The binder covered a largely helical surface of the IS200-like transposase from Clostridium, where aromatic and aliphatic side chains, some from an adjoining loop, formed a hydrophobic patch accompanied by polar and charged residues. All structures and effects on binding were computed, not measured.

Target sequence: MPRKNRLWREGSILHITVRGNRKEDIFKSQEDYCVYLRNLQHSIKFYNNEFEILSYCLMTNHIHLQIETKKVHIKKLMGKINTFYAKYFNNKYDYHGHLFQGRYGSQIIDSDSYILEASRYISLNPVRANIVKKPEDYEWSSYPMLIGKRKEKLINSDRILSYFIQSRKRELYRMYVESAIR

Starting 63-residue minibinder: SRPREARRRINEFLARIAIEKMAVNYRAGGEGSAEYRNLRELLKAVLPNRPTNEEVRQIVIAA

Computed backbone of the complex, before any changes:
Amino acid sequence: MPRKNRLWREGSILHITVRGNRKEDIFKSQEDYCVYLRNLQHSIKFYNNEFEILSYCLMTNHIHLQIETKKVHIKKLMGKINTFYAKYFNNKYDYHGHLFQGRYGSQIIDSDSYILEASRYISLNPVRANIVKKPEDYEWSSYPMLIGKRKEKLINSDRILSYFIQSRKRELYRMYVESAIR
Amino acid sequence: SRPREARRRINEFLARIAIEKMAVNYRAGGEGSAEYRNLRELLKAVLPNRPTNEEVRQIVIAA
């Protein structure tokens, strides 16, 4: 039987994790975050939009992505973006060795409640790590876009926000997420 | 999965959160505040019976 990690089925929604080796920083400057996000966007286009980012958070030493997939295996996307980023990082910082701990972790999100719970978990990661007091203050997550504080770019919020009354969906999503801080 | 069932469950959760926040606001004397009024409209939007302002007030007092 395949292990729970790195499972994939056609059409699945996934919670992807990527970690720096020995918990070391993956991102050391604003440019580094931008390079990762830009390459993610370009790689999605390369695969003909076979992947949709539902939510994300780029922490200093690890990454969370919530991705809806179609017919292309997630390993192709993750291999492409993480190989490119590791080459960029090693060149910029004269780093030797493996930047990432393994390839990636993957969990199938197989229920409507799990879709919401994963997006909340990802959005609150910077608060749980004591980087910011409010999740909307973390620039390198999708949360500001999901609640309408920033123009939506890279992500498609429709799947997550479809569970809320449409006339107030962003306000209701914000309440859902932020109720879990305490 | 059942999207309609999931939406019903999230609405019930949000209603409970709204009521709790309104009760705190009410006990602090904030019934006329913009926050209280916004939560009231939000609660009315997620509840299936669309209660009146007075019905909401009674729910909040009881919480």

In the starting complex, the binder's first helix laid Ala6 and Arg7 against target Tyr163, while Ile10, Phe13, Leu14 and Ile17 covered target Leu116, Phe164, Leu172, Met175, Tyr176 and Ser179. From the second helix, Asn38 hydrogen-bonded to target Arg168 and Glu171, and Leu42 and Val46 met target Leu172. Each variant was made from, and compared with, the best design at that point, called the parent sequence. All replacements were in the binder.

The variant combining Phe13→Asp and Ala45→Tyr was predicted to bind much more weakly, and it yielded no reliable bound structure. Phe13 had rested against target Tyr176 and Ser179, whereas Ala45 had only grazed target Ile165. Exchanging an aromatic contact for a carboxylate that is costly to bury could explain the loss, but so could added bulk at position 45.

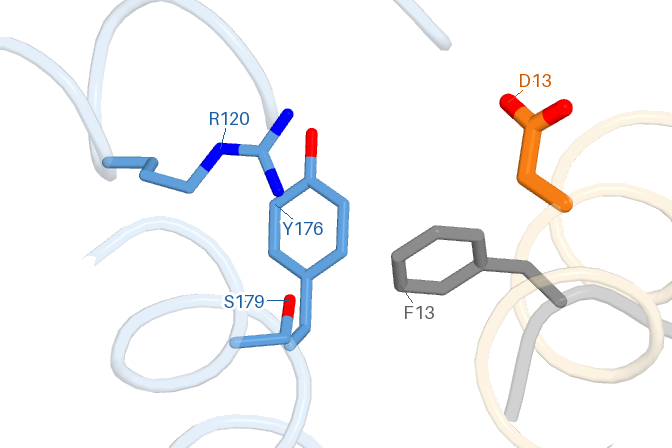
Phe13→Asp is shown near target Arg120, Tyr176 and Ser179, with the old side chain gray, the new one orange and target residues blue. Throughout, dashed lines are the polar contacts of just the one model drawn; the discussion ignores those that don't recur across predictions.

Ala45→Arg alone came out far behind in the prediction, and the binder could not be placed with confidence. Although the alanine made little contact with target Ile165, this second-helix site may leave little room for a large side chain, a reading consistent with the tyrosine variant as well.

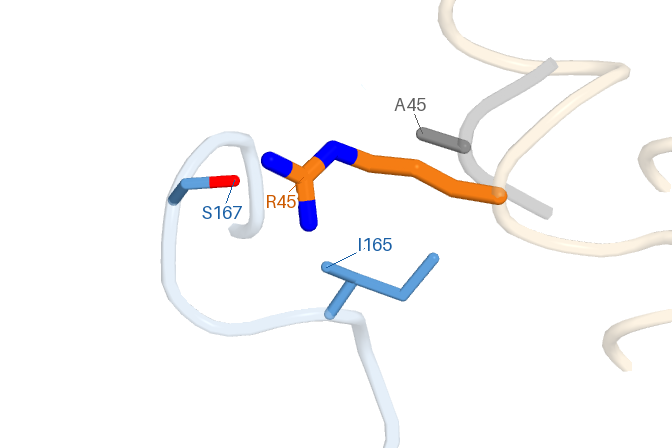
Ala45→Arg is shown beside target Ile165 and Ser167.

Asn38→Glu left predicted binding about the same and was not retained. The asparagine's hydrogen bonds to target Arg168 and Glu171 gave way to a marginal contact with Arg168. Those bonds may have contributed little net stability, or attraction between glutamate and arginine may have offset their loss.

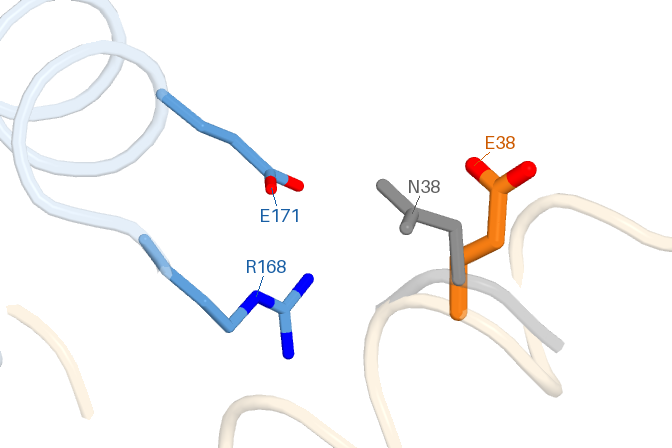
Asn38→Glu is shown with target Arg168 and Glu171.

With Arg2→Gly, the binder was predicted to bind much more tightly, and this variant became the parent sequence. Position 2 lay in the loop preceding the first helix and only brushed target Asp112 with either residue, so the contacts did not explain the gain. Glycine's greater backbone freedom may have suited the approach to the helix.

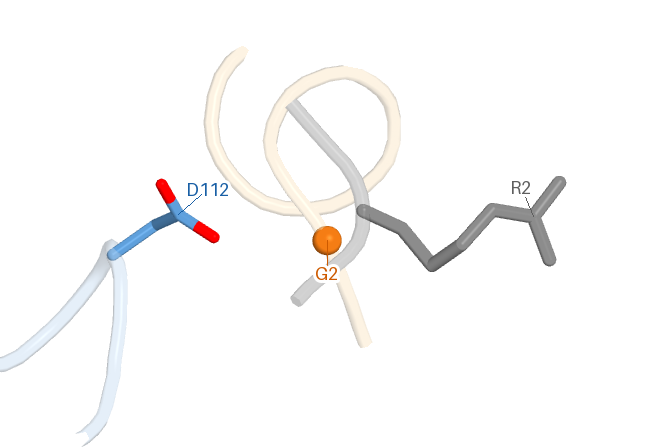
Arg2→Gly is shown near target Asp112.

Arg7→Asn fell far behind the new parent sequence in the prediction. From the first helix, Arg7 had hydrogen-bonded to the backbone of target Ser162 and lain against target Tyr163; the variant had no dependable binding pose. Asparagine can also donate hydrogen bonds, but it was probably too short to span this distance.

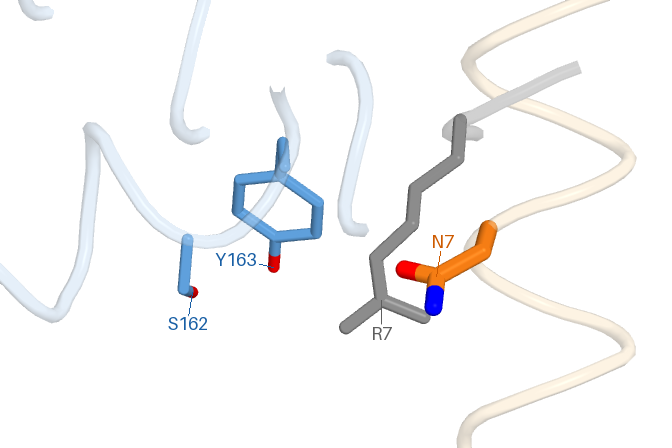
Arg7→Asn is shown with target Ser162 and Tyr163.

The Leu14→Tyr variant was predicted to bind far more weakly. Leu14 had occupied the middle of the hydrophobic patch, among target Phe164, Leu172, Met175 and Tyr176, and no convincing complex emerged with tyrosine. A site that accommodated leucine probably lacked space for a rigid ring and a partner for its hydroxyl.

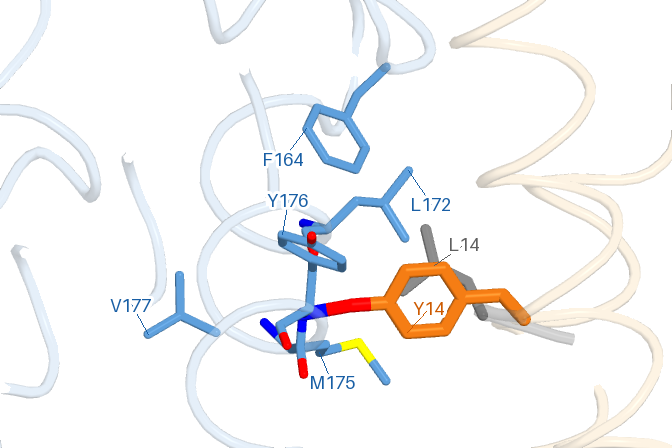
Leu14→Tyr is shown among target Phe164, Leu172, Met175, Tyr176 and Val177.

Together, Arg4→Ala and Arg7→Gln came out behind in the prediction. Position 4 had no persistent target contact before or after, and Gln7 preserved both the hydrogen bond to the target Ser162 backbone and the contact with Tyr163. The contacts therefore offered no clear explanation. Removing two positive charges may have mattered, but the effects of the replacements could not be separated.

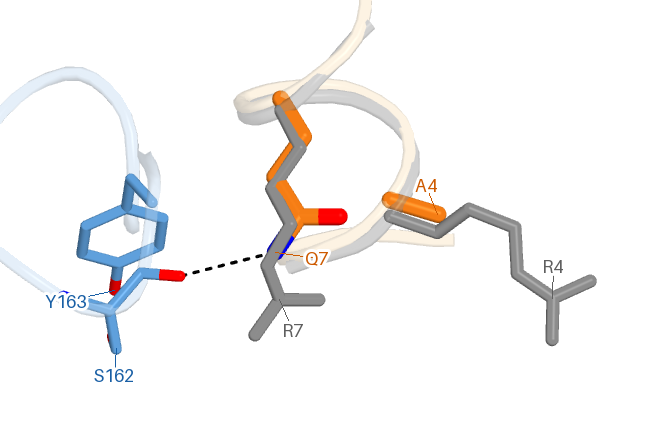
Arg7→Gln and Arg4→Ala are shown with target Ser162 and Tyr163.

A variant carrying Pro3→Lys and Asn38→Phe was predicted to bind more weakly. Pro3, at the start of the first helix, had leaned on target Asp112. Lys3 hydrogen-bonded to that residue through its backbone, formed another hydrogen bond to target Ser162, and lay against Ser162 and Tyr163. Phe38, meanwhile, lost the hydrogen bonds to target Arg168 and Glu171 and rested against Glu171. A nonpolar ring beside that carboxylate may have outweighed the added contacts, although losing proline at the helix start could also have been costly.

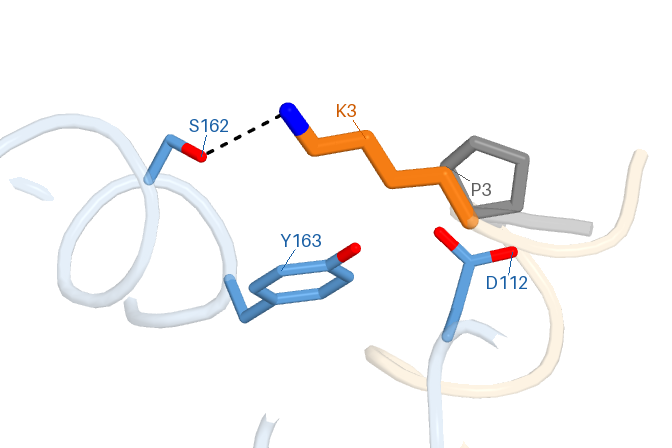
Pro3→Lys is shown with target Asp112, Ser162 and Tyr163.

Pairing Pro3→Trp with Leu14→Trp put the variant far behind in the prediction, without a trustworthy bound arrangement. The replacements affected both the peripheral contact with target Asp112 and the central hydrophobic site. Crowding at position 14 would agree with the tyrosine result, but a contribution from Trp3 could not be excluded.

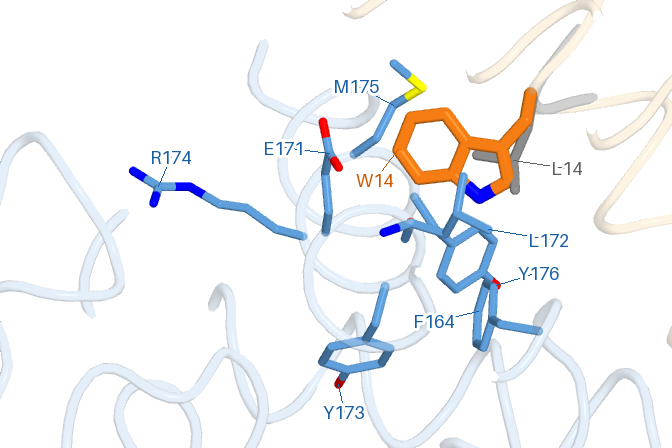
Leu14→Trp is shown with the variant laid onto the earlier design's pose, near target residues including Phe164, Leu172, Met175 and Tyr176.

For Arg7→Tyr, the prediction was much weaker binding. The tyrosine kept contact with target Tyr163 and also reached Phe164 and Ile165, but the hydrogen bond to the target Ser162 backbone disappeared. Broader nonpolar contact apparently could not substitute for arginine's combination of reach, hydrogen bonding and positive charge.

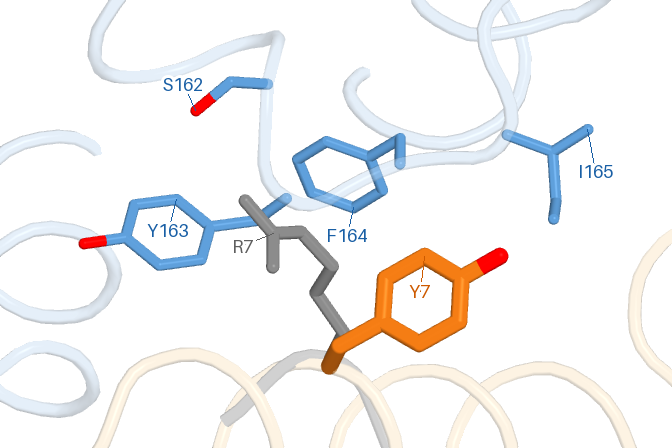
Arg7→Tyr is shown alongside target Ser162, Tyr163, Phe164 and Ile165.

Asn11→Met with Phe13→Leu, both in the first helix, came out behind in the prediction. Where Asn11 had scarcely reached target Ile165, methionine settled against both Phe164 and Ile165. However, Leu13 kept only target Tyr176 and lost Ser179, and binder Leu42 lost its contact with target Leu172. Leucine may have covered the surface less well than the phenyl ring, or methionine may have disturbed the seating of the second helix.

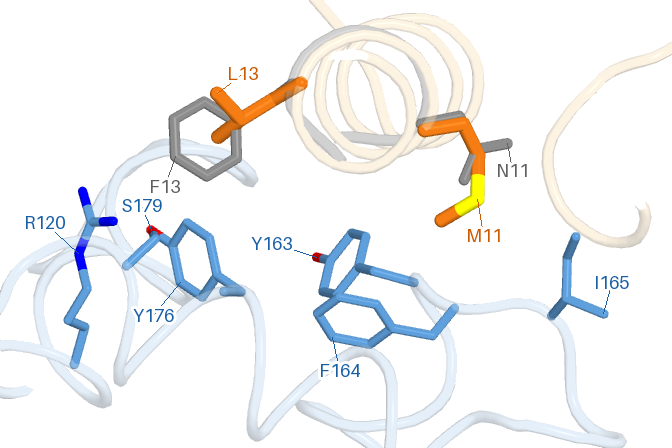
Phe13→Leu and Asn11→Met are shown with target Arg120, Tyr163, Phe164, Ile165, Tyr176 and Ser179.

The Ile17→Val variant was predicted to bind more tightly and became the parent sequence, with Gly2 retained. Both side chains contacted target Met175 and Ser179 from the first helix, so no new partner accounted for the improvement. Valine, also β-branched but one carbon smaller, may have fitted more comfortably against the target helix.

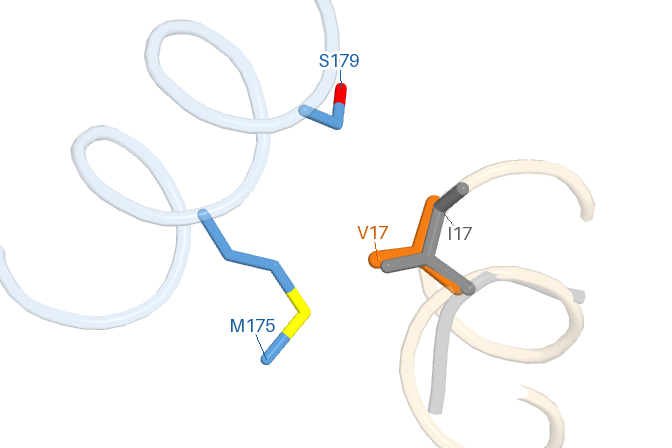
Ile17→Val is shown against target Met175 and Ser179.

Glu20→Asp made no appreciable difference to the prediction and was not carried forward. Neither side chain at this first-helix position maintained contact with the target, so shortening it while preserving its charge plausibly left the interface undisturbed.

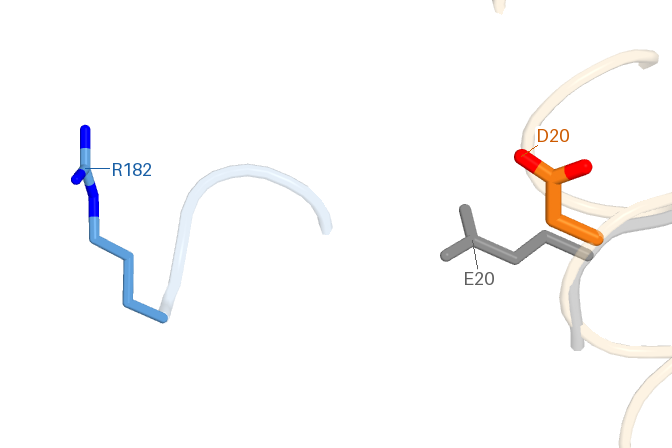
Glu20→Asp is shown with target Arg182.

When Pro3→Ile accompanied Arg7→Glu, the binder was predicted to bind much more weakly. Ile3 lost the contact with target Asp112, and Glu7 lay against target Ile165 instead of engaging Ser162 and Tyr163. The binder shifted: its Leu39 reached target Ser179, while its Ala6, Ile10 and Phe13 separated from target Tyr163, Tyr176 and Ser179, respectively. Charged glutamate cannot donate a hydrogen bond to a backbone carbonyl, making position 7 a likely contributor, though the isoleucine was not tested alone.

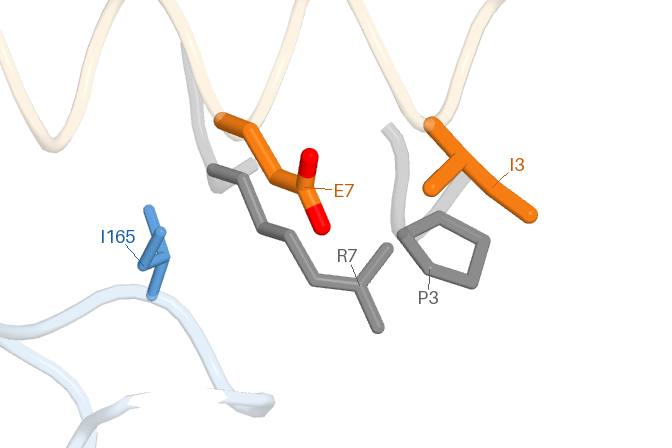
Arg7→Glu and Pro3→Ile are shown with target Ile165, with the old binder laid onto the new pose.

The combination of Ala6→Thr and Ile10→Leu came out ahead in the prediction, and both replacements entered the parent sequence. Thr6 preserved alanine's contacts with target Asp112 and Tyr163 and added Ser113. One helical turn away, Leu10 kept target Leu116, Phe164 and Tyr176 and added Tyr163. A small polar side chain may have suited the polar rim, while leucine's different branching may have filled the aromatic patch more fully. Neither could be credited individually.

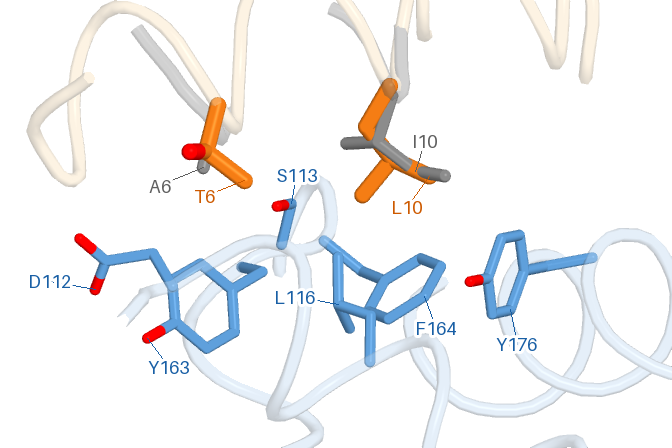
Ile10→Leu and Ala6→Thr are shown among target Asp112, Ser113, Leu116, Tyr163, Phe164 and Tyr176.

Ala18→Ile came out roughly level with the parent sequence in the prediction, and alanine was kept. Either residue touched target Met175 from the first helix. The larger side chain found no further partner, suggesting that this site had room for extra hydrophobic bulk but little use for it.

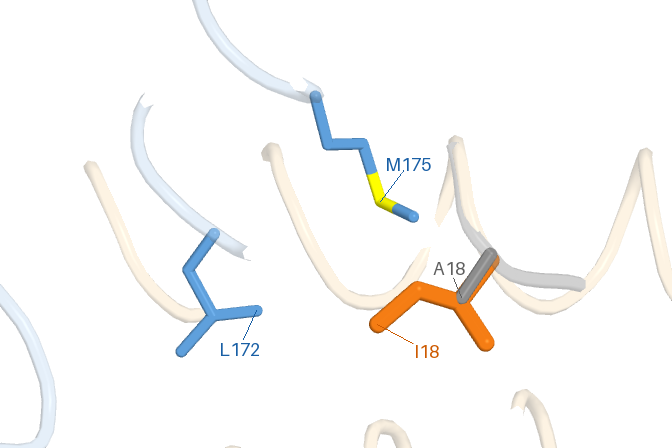
Ala18→Ile is shown near target Leu172 and Met175.

Much weaker binding was predicted for Val46→Pro, and the bound position of this variant remained uncertain. Val46 had supplied a hydrophobic contact with target Leu172. Because proline lacks the amide hydrogen needed for helical hydrogen bonding, it probably distorted this part of the second helix as well as altering that contact.

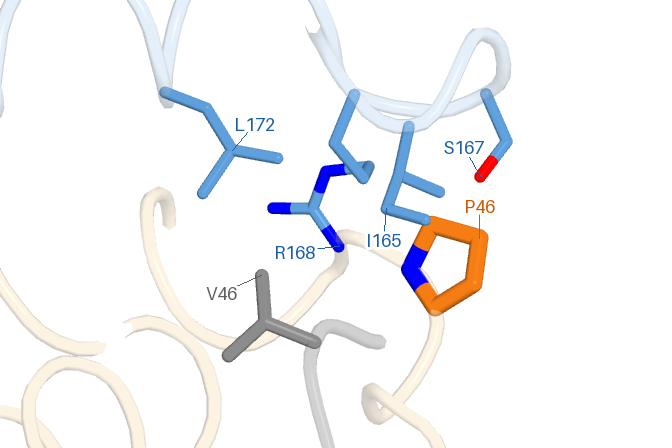
Val46→Pro is shown near target Ile165, Ser167, Arg168 and Leu172, with the variant laid onto the earlier design's pose.

The variant with Thr6→Tyr and Lys21→Met came out far behind in the prediction and gave no well-defined complex. Thr6 had fitted against target Asp112, Ser113 and Tyr163, whereas Lys21, farther along the same helix, had only skimmed target Met175. An oversized ring at position 6 seemed the likelier cause, although the pair did not isolate it.

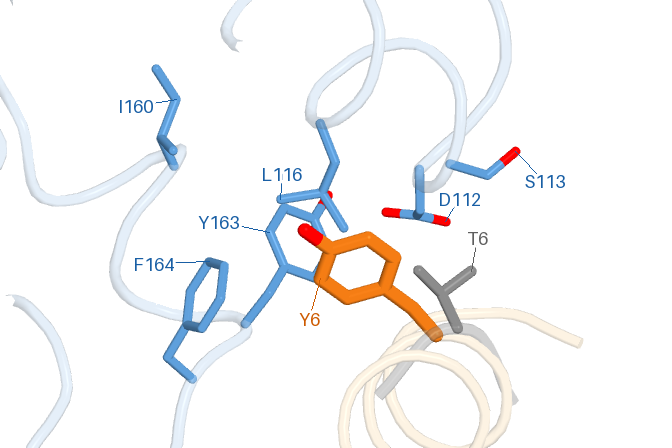
Thr6→Tyr is shown with the variant laid onto the earlier design's pose, among target Asp112, Ser113, Leu116, Ile160, Tyr163 and Phe164.

The best design overall carried Arg2→Gly, Ala6→Thr, Ile10→Leu and Ile17→Val. It was predicted to bind much more tightly than the starting design, and its interface was modelled with confidence.

Final sequence: SGPRETRRRLNEFLARVAIEKMAVNYRAGGEGSAEYRNLRELLKAVLPNRPTNEEVRQIVIAA

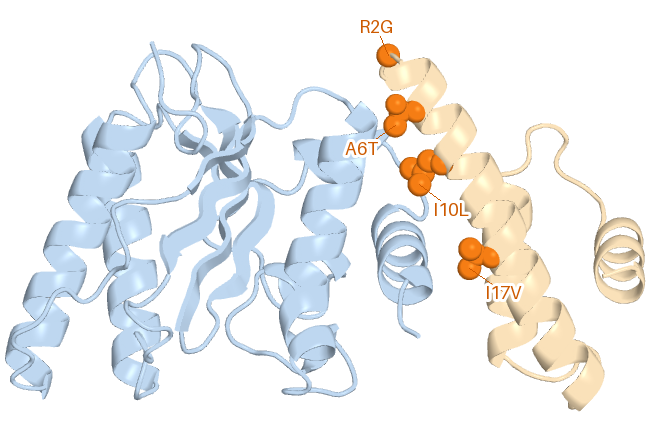
The whole final complex is shown with the target pale blue, the binder pale orange and the side chains that differ from the start as orange spheres.

Taken together, the predictions favored a first helix with closely fitted hydrophobic side chains: leucines at positions 10 and 14 against target Phe164 and Tyr176, phenylalanine at 13 over target Tyr176 and Ser179, and a compact valine at 17 beside target Met175. At the polar edge, they favored arginine at 7, reaching the target Ser162 backbone and Tyr163, over every alternative tried. Threonine at 6 was preferred in combination with Leu10, and glycine at 2 was preferred for reasons the contacts did not reveal. The second helix supported the interface with nonpolar Leu42 and Val46 against target Leu172, a small alanine at 45, and a polar residue at 38 near target Arg168. The predictions argued against large side chains at 14 and 45, proline at 46 and replacement of Arg7. Less directly, the paired replacements cautioned against aromatic rings at 6 or 38 and against giving up the ring at 13.